# A minibinder interface with a bacterial molybdenum carrier

Target, a bacterial molybdenum carrier: MSGGQTGADRAALDWAMVMEIEHGGWCPQGRRAEDGIIPTCYHLQETPSSAYAQRTEWNIRDSDATVILSLSSLLGGGTLLTQQLAQQIEKPWIHLHAGMGIQNGAAHLHQFVSQFSIKVLNIAGPRQSEEPTIGEFLTQVMNTAFTRND

Starting minibinder: MSKKYKLSKDGVTLFDENGNELSKEETIAVFSKAYDAMEEARDKGDEEKFKEYFEQYSQPSSGDQDSFMKFLNIVIEAAQ

In silico complex, binder last:
């Protein structure tokens, strides 16, 4: 699941479609994102509000866990608040960043999914405009983590 | 309306300026308000006024809740 925003959110949905995995999530009413209206090929449901926060709350609520990916080693801004929301909603979360390296990050992700028996994973992270290469990092981590047999 | 929040030592419970404990729902609403304010500011290109605080108030590695609370309160105040 993701909120359909550019960057991490969009790359997670793209990765799921390439891998032929069912994808989804909540997006804001009106399918808002920084690049305009989220294309309908992304199978997202609209929250009753156009506020970004409601879709983020509902994606945390309606998933088994949240993975926050970033290039930066520090949670900041929206990614910090996403982590705080997951904590308050009492859902498992993990932060993976480029400083960990692809192999190490993927290993932590794989272990996290196994430890919590996660069936529905929420993906969060910065916008394309914040970290322009976040999508590449996310794709590499996801490929490495889930090319291993379950 | 400017509000000053305080977080409990364990990082789970939010208190208002008067020391009243917020419910879980109220705490989520405060964090969601801050989230939305920042994301709306990014849409409008106003994020520059938050940029310095974002870089300073990342999740503390040493349990520095004061940094997070300063960040939260600044974002909430700026959302007015």
């Amino acid at each position: 699941m993701s909120g359909g925003q550019t960057g991490a959110d969009r790359a997670a949905l793209d990765w799921a479609m390439v891998m032929e995995i069912e994808h989804g999530g909540w997006c804001p009413q009106g399918r808002r994102a920084e690049d305009g209206i989220i294309p309908t090929c992304y199978h997202l449901q609209e929250t009753p509000s156009s506020a970004y926060a409601q879709r983020t709350e509902w994606n945390i609520r309606d998933s088994d866990a949240t993975v926050i990916l970033s290039l930066s080693s520090l949670l900041g801004g929206g990614t910090l608040l996403t982590q705080q929301l997951a904590q308050q909603i009492e859902k498992p979360w993990i932060h993976l960043h480029a400083g960990m390296g692809i192999q190490n990050g993927a290993a932590h992700l794989h272990q996290f999914v196994s430890q919590f028996s996660i069936k529905v994973l929420n993906i969060a992270g910065p916008r394309q405009s914040e970290e322009p290469t976040i999508g590449e990092f996310l794709t590499q981590v996801m490929n490495t983590a889930f090319t291993r047999n379950d | 309306m400017s509000k000053k929040y305080k977080l409990s030592k364990d990082g789970v419970t939010l208190f208002d300026e008067n020391g009243n404990e917020l419910s879980k729902e109220e705490t989520i609403a405060v964090f969601s308000k801050a989230y939305d304010a920042m994301e709306e500011a990014r849409d409008k290109g106003d994020e520059e006024k938050f940029k310095e605080y974002f870089e300073q108030y990342s999740q503390p590695s040493s349990g520095d809740q004061d940094s997070f609370m300063k960040f939260l309160n600044i974002v909430i105040e700026a959302a007015q």

All structures and outcomes described here were computed, and none was tested by experiment.

## The first helix and its neighbours

The first trial made three substitutions in the binder: Asp36→Ile, Glu40→Ala and Tyr57→Gln. In the first helix, Asp36 had hydrogen-bonded to the backbone of target Tyr52 and touched Ala53, while Glu40 had formed a salt bridge with target Arg32. Tyr57, in the second helix, had grazed target Leu80. Upon these substitutions, the complex was predicted to form less readily. No reliable pose emerged. Losing the polar pairings may have hurt, but no substitution could be singled out. The starting design remained the template, the best design so far.

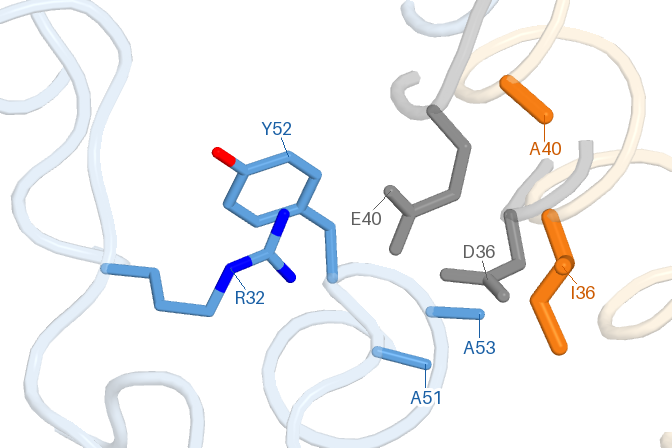
Asp36→Ile and Glu40→Ala, with old side chains in gray, new ones in orange, and target Arg32, Ala51, Tyr52 and Ala53 in blue. In every panel, a dashed line is a polar contact in that particular model; some don't hold up in repeat predictions, and the text doesn't count them.

Trial 2 introduced Pro60→His in the binder's second helix, where proline had made no lasting target contact. The sequence containing it bound with about unchanged predicted tightness and was set aside. His60 rested against target Leu80 in a shifted pose, but binder Ser32 lost its hydrogen bond to target Glu57. Gains and losses probably cancelled.

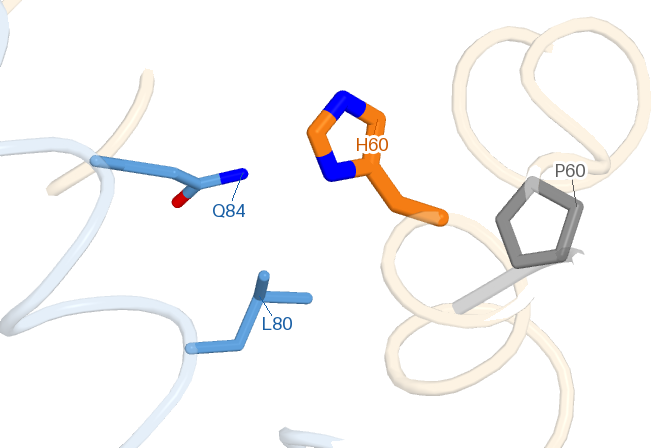
Pro60→His near target Leu80 and Gln84, with the old binder overlaid on the new pose.

Trial 3 tested Tyr35→Phe in the first helix. The tyrosine had lain against target Tyr52, Ala53, Thr56, Gly78 and Leu81, hydrogen-bonding to Thr56. With this substitution, the binder was expected to bind about as tightly, and the template stood. Phenylalanine kept the same neighbours without the hydrogen bond, suggesting that the ring mattered more than its hydroxyl in this setting.

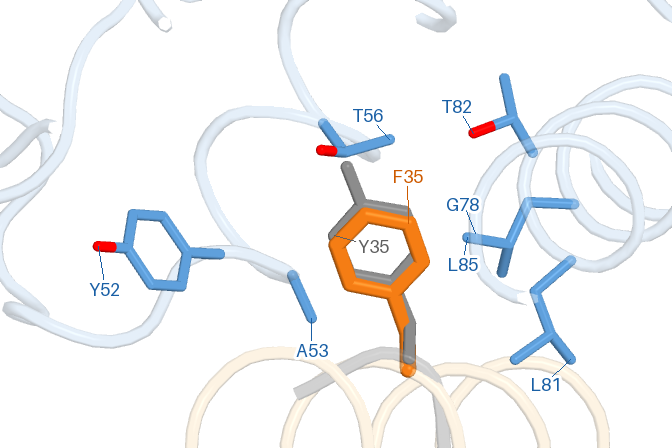
Tyr35→Phe among target Tyr52, Ala53, Thr56, Gly78 and Leu81.

Trial 4 combined Ile28→Ala, Met38→Phe and Asp43→Ala, all in the first helix. Ile28 had contacted target Glu57, Gln88 and Ile89, and Met38 had touched target Gly77. Asp43 had formed salt bridges with target Arg32 and Arg127 and a hydrogen bond with target Tyr52. Together, the changes decreased the binder's predicted affinity and were discarded. The binder could not be placed with confidence. Lost packing, lost charge pairing or the bulkier ring could each have contributed.

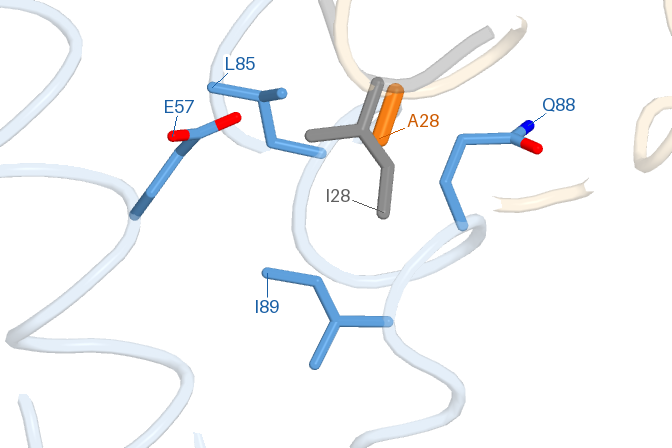
Ile28→Ala beside target Glu57, Leu85, Gln88 and Ile89.

## The second helix and the target's glycine stretch

Trial 5 made Gln59→Ala, at a second-helix position without persistent target contact. On this prediction, the substitution would make binding stronger, so the variant became the template. Ala59 made no steady contact either, but the pose moved. Binder Tyr35 and Tyr57 reached target Gly77, and binder Ile28 reached target Leu85, while binder Phe31 and Ser32 lost contacts. Alanine favors helices, so the benefit may have come indirectly through the binder's shape.

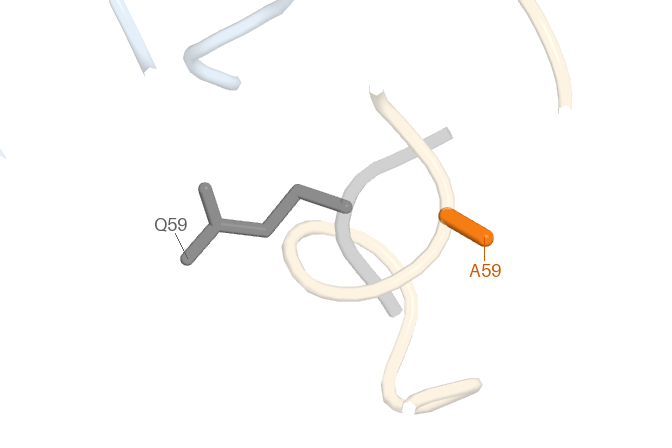
Gln59→Ala, with the old binder overlaid on the new pose and no target residue near enough to draw.

Trial 6 applied Tyr35→Phe to the new template, in which the tyrosine touched target Gly77, Gly78 and Leu81. The variant was predicted to be the weaker binder and was dropped. Phe35 returned to the ring's earlier neighbours, including target Tyr52, Ala53 and Thr56. Binder Val12 lost its backbone hydrogen bond to target Gln88, and binder Ile28 left target Leu85. The once neutral substitution apparently undid part of the new arrangement.

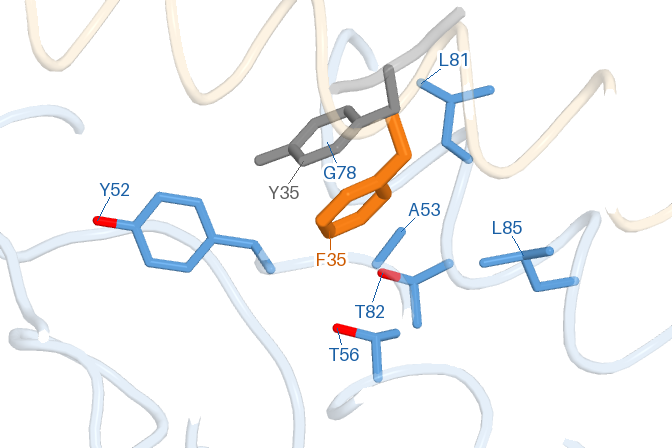
Tyr35→Phe with target Tyr52, Ala53, Thr56, Gly78 and Leu81.

Trial 7 combined Lys24→Thr, Asp43→Asn and Tyr57→Met. Lys24 and Asp43, in the first helix, had formed salt bridges with target Glu90 and Arg32, respectively. Tyr57 had covered target Gly77 and Leu80 and hydrogen-bonded to Gln84. Upon these substitutions, the modelled complex formed far less readily, and the template was retained. No dependable pose was found. Removing both charges and an aromatic ring plausibly cost too much, although their shares were unknown.

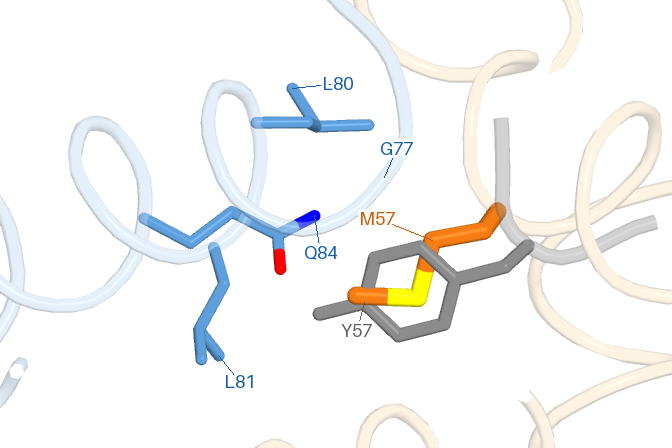
Tyr57→Met beside target Gly77, Leu80, Leu81 and Gln84.

Trial 8 brought together Tyr35→Phe, Tyr57→Phe and Ser58→Asn. Both tyrosines had rested on target Gly77, and the serine had hydrogen-bonded to its backbone. The sequence containing all three was predicted to bind more tightly and became the template. This time Phe35 stayed on target Gly77, Gly78 and Leu81. Phe57 gave up the bond to target Gln84 but added Leu81 to its contacts, and Asn58 kept the backbone bond while also touching target Gly76. Glycines leave their backbone exposed to rings and amides, so a closer fit here was a reasonable explanation, though no single substitution could take the credit.

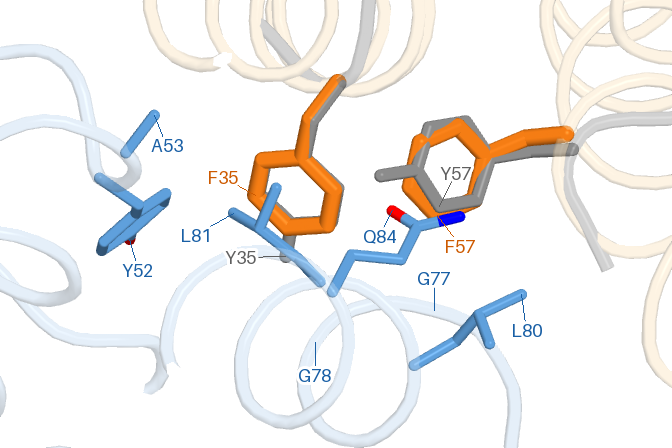
Tyr35→Phe and Tyr57→Phe around target Gly77, Gly78, Leu80, Leu81 and Gln84.

Trial 9 reversed a second-helix charge with Glu52→Lys, where the glutamate had no stable target contact. With lysine there, the binder was expected to bind far less tightly, so glutamate stayed. Lys52 also found no partner, yet the pose shifted and binder Val12 lost its hold on target Gln87 and Gln88. Direct contacts did not explain this; altered charge balance within the binder was one possibility.

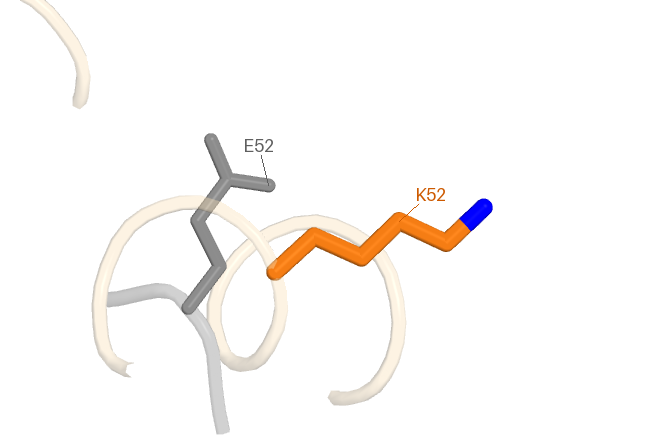
Glu52→Lys, with the old binder overlaid on the new pose and no target residue within drawing range.

## Aromatic side chains near target Gln84 and Gly77

Trial 10 placed Phe68→Tyr in the binder's third helix, where the ring had only brushed target Gln84. The change greatly decreased predicted affinity and was not kept. Tyr68 gained a hydrogen bond to Gln84, so the contacts gave no evident reason. Perhaps the hydroxyl cost more to withdraw from water than that bond repaid.

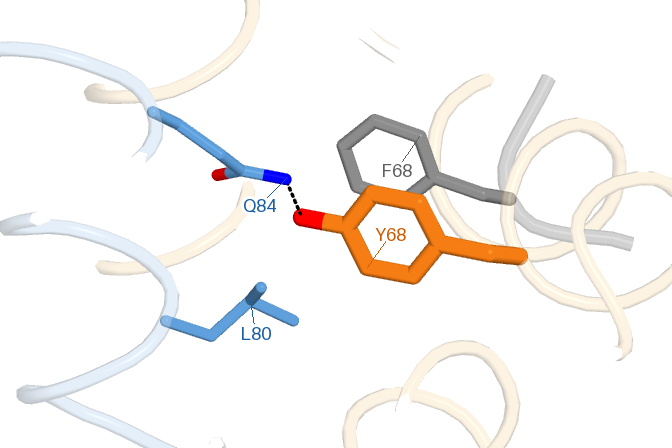
Phe68→Tyr near target Leu80 and Gln84.

Trial 11 made Phe54→Lys in the second helix, replacing a ring in marginal contact with target Gly77. By this prediction, the substitution would strengthen binding, and it entered the template. Lys54 had no steady target contact, leaving the gain unexplained at the interface. A charged, helix-compatible residue may have suited a position that had drifted away from the target.

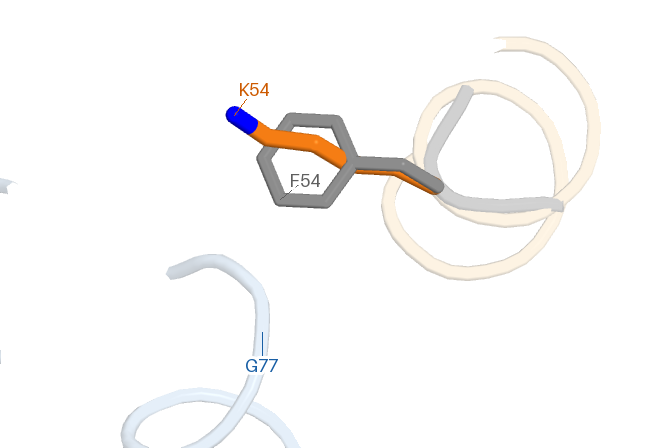
Phe54→Lys near target Gly77.

Trial 12 introduced Phe31→Ser in the first helix, where the ring had leaned on target Gln84. Beside the template, this variant was computed to be much the weaker binder, and it was discarded. Ser31 hydrogen-bonded to target Gln88 in a shifted pose, while binder Val12 lost its bond to that residue. The small polar side chain probably could not replace the ring's support against the target helix.

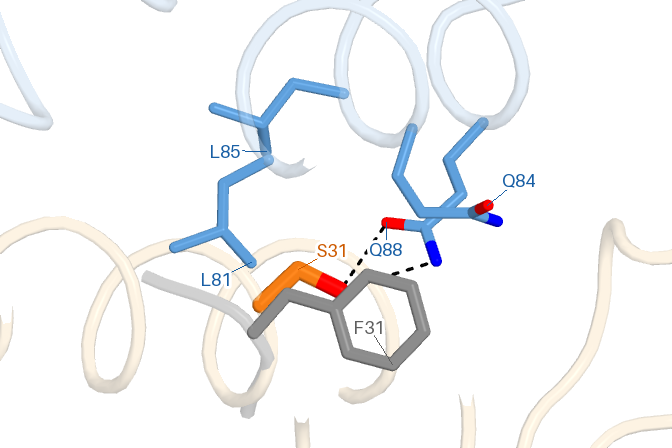
Phe31→Ser facing target Leu81, Gln84, Leu85 and Gln88.

Trial 13 revisited Phe68→Tyr, now alongside binder Lys54, with the original ring still just reaching target Gln84. Upon substitution, the complex was predicted to form far less readily, and phenylalanine was retained. Tyr68 again bonded to Gln84, reinforcing the inference that the hydroxyl carried a cost not visible in the contacts.

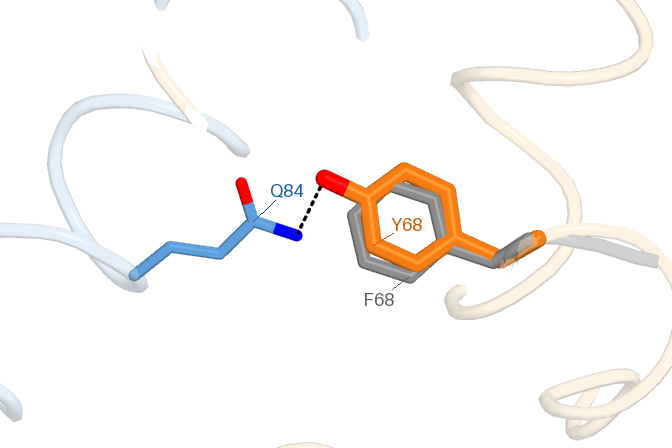
Phe68→Tyr beside target Gln84.

Trial 14 tested Phe57→Leu, replacing the ring that spanned target Gly77, Leu80 and Leu81. The leucine-containing sequence was predicted to bind far more loosely and was set aside. Leu57 retained only Leu80, the pose moved, and binder Phe35 also left target Gly77. Hydrophobicity alone seemed insufficient without the reach and flat face of a ring.

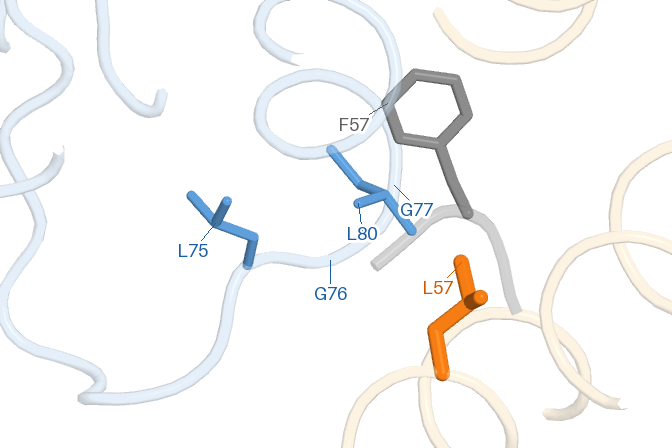
Phe57→Leu near target Leu75, Gly76, Gly77 and Leu80, with the old binder overlaid on the new pose.

## Along the first and second helices

Trial 15 combined Ile28→Leu, Arg42→Asp and Phe57→Ala. Ile28 had nestled against target Glu57, Leu85, Gln88 and Ile89, Arg42 had sat near the like-charged target Arg127, and Phe57 had covered target Gly77, Leu80 and Leu81. These changes sharply decreased computed affinity, leaving the template in place. In the shifted pose, Leu28 only skimmed its neighbours, and Ala57 scarcely reached target Leu75 and Leu80. Asp42 touched target Arg127 but approached another like charge, target Glu130. Losing the ring probably contributed, as in trial 14, but the effects were not separated.

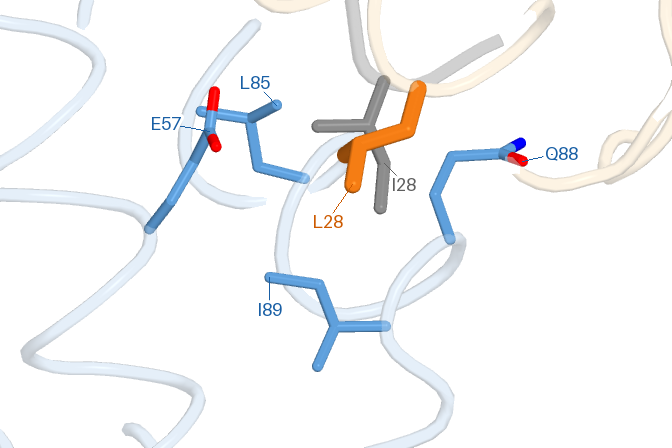
Ile28→Leu among target Glu57, Leu85, Gln88 and Ile89.

Trial 16 made Glu55→Leu at a second-helix position lacking steady target contact. On this prediction, binding would be little different, so the template was kept. Leu55 likewise engaged nothing on the target, which probably accounted for the result, although binder Lys24 traded target Gln88 for a salt bridge with Glu90.

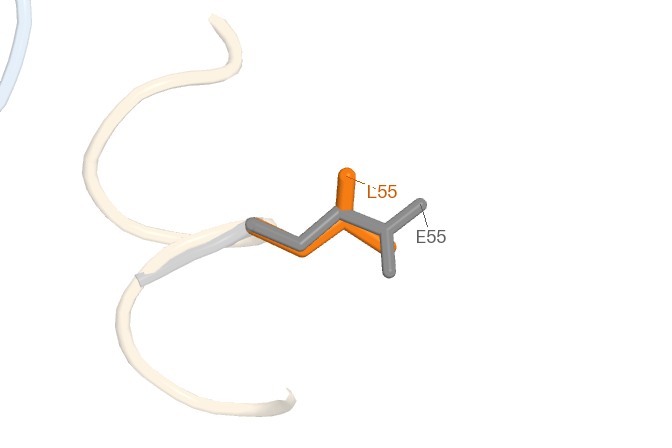
Glu55→Leu, with no target residue close enough to draw.

## The interface as a whole

The best design carried Tyr35→Phe, Phe54→Lys, Tyr57→Phe, Ser58→Asn and Gln59→Ala. It was predicted to bind far better than the starting design, through a confidently modelled interface.

Its sequence: MSKKYKLSKDGVTLFDENGNELSKEETIAVFSKAFDAMEEARDKGDEEKFKEYKEQFNAPSSGDQDSFMKFLNIVIEAAQ

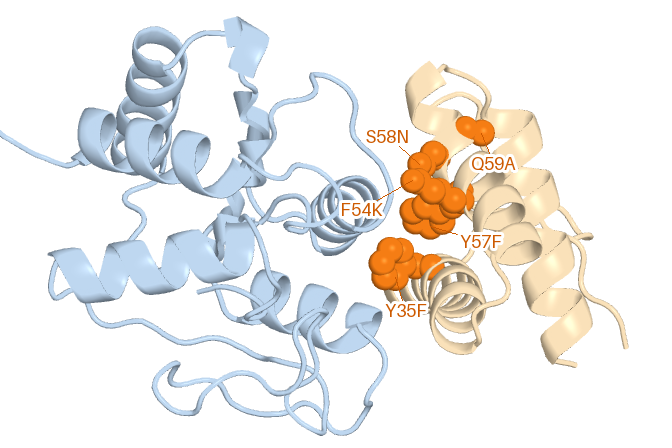
The final complex, with the target in pale blue, the binder in pale orange and the substituted side chains as orange spheres.

The predictions favored aromatic rings at binder positions 35 and 57 over target Gly77 and Leu81, with binder Asn58 and Ser61 hydrogen-bonding to the target loop's backbone. Along the target helix from Gln84 to Ile89, they favored hydrophobic bulk from binder Ile28 and Phe31, accompanied by a backbone bond from binder Val12. The best design also kept acidic Asp36, Glu39 and Asp43, paired respectively with the target's Ala53 backbone, Arg127 and Arg32, although none was tested alone.

Away from direct contact, the predictions preferred glutamate at binder position 52, lysine at 54 and alanine at 59. They argued against shrinking the binder's rings at 31 or 57, reversing the charge at 52, or adding a hydroxyl at 68, even when the substitution supplied a new hydrogen bond.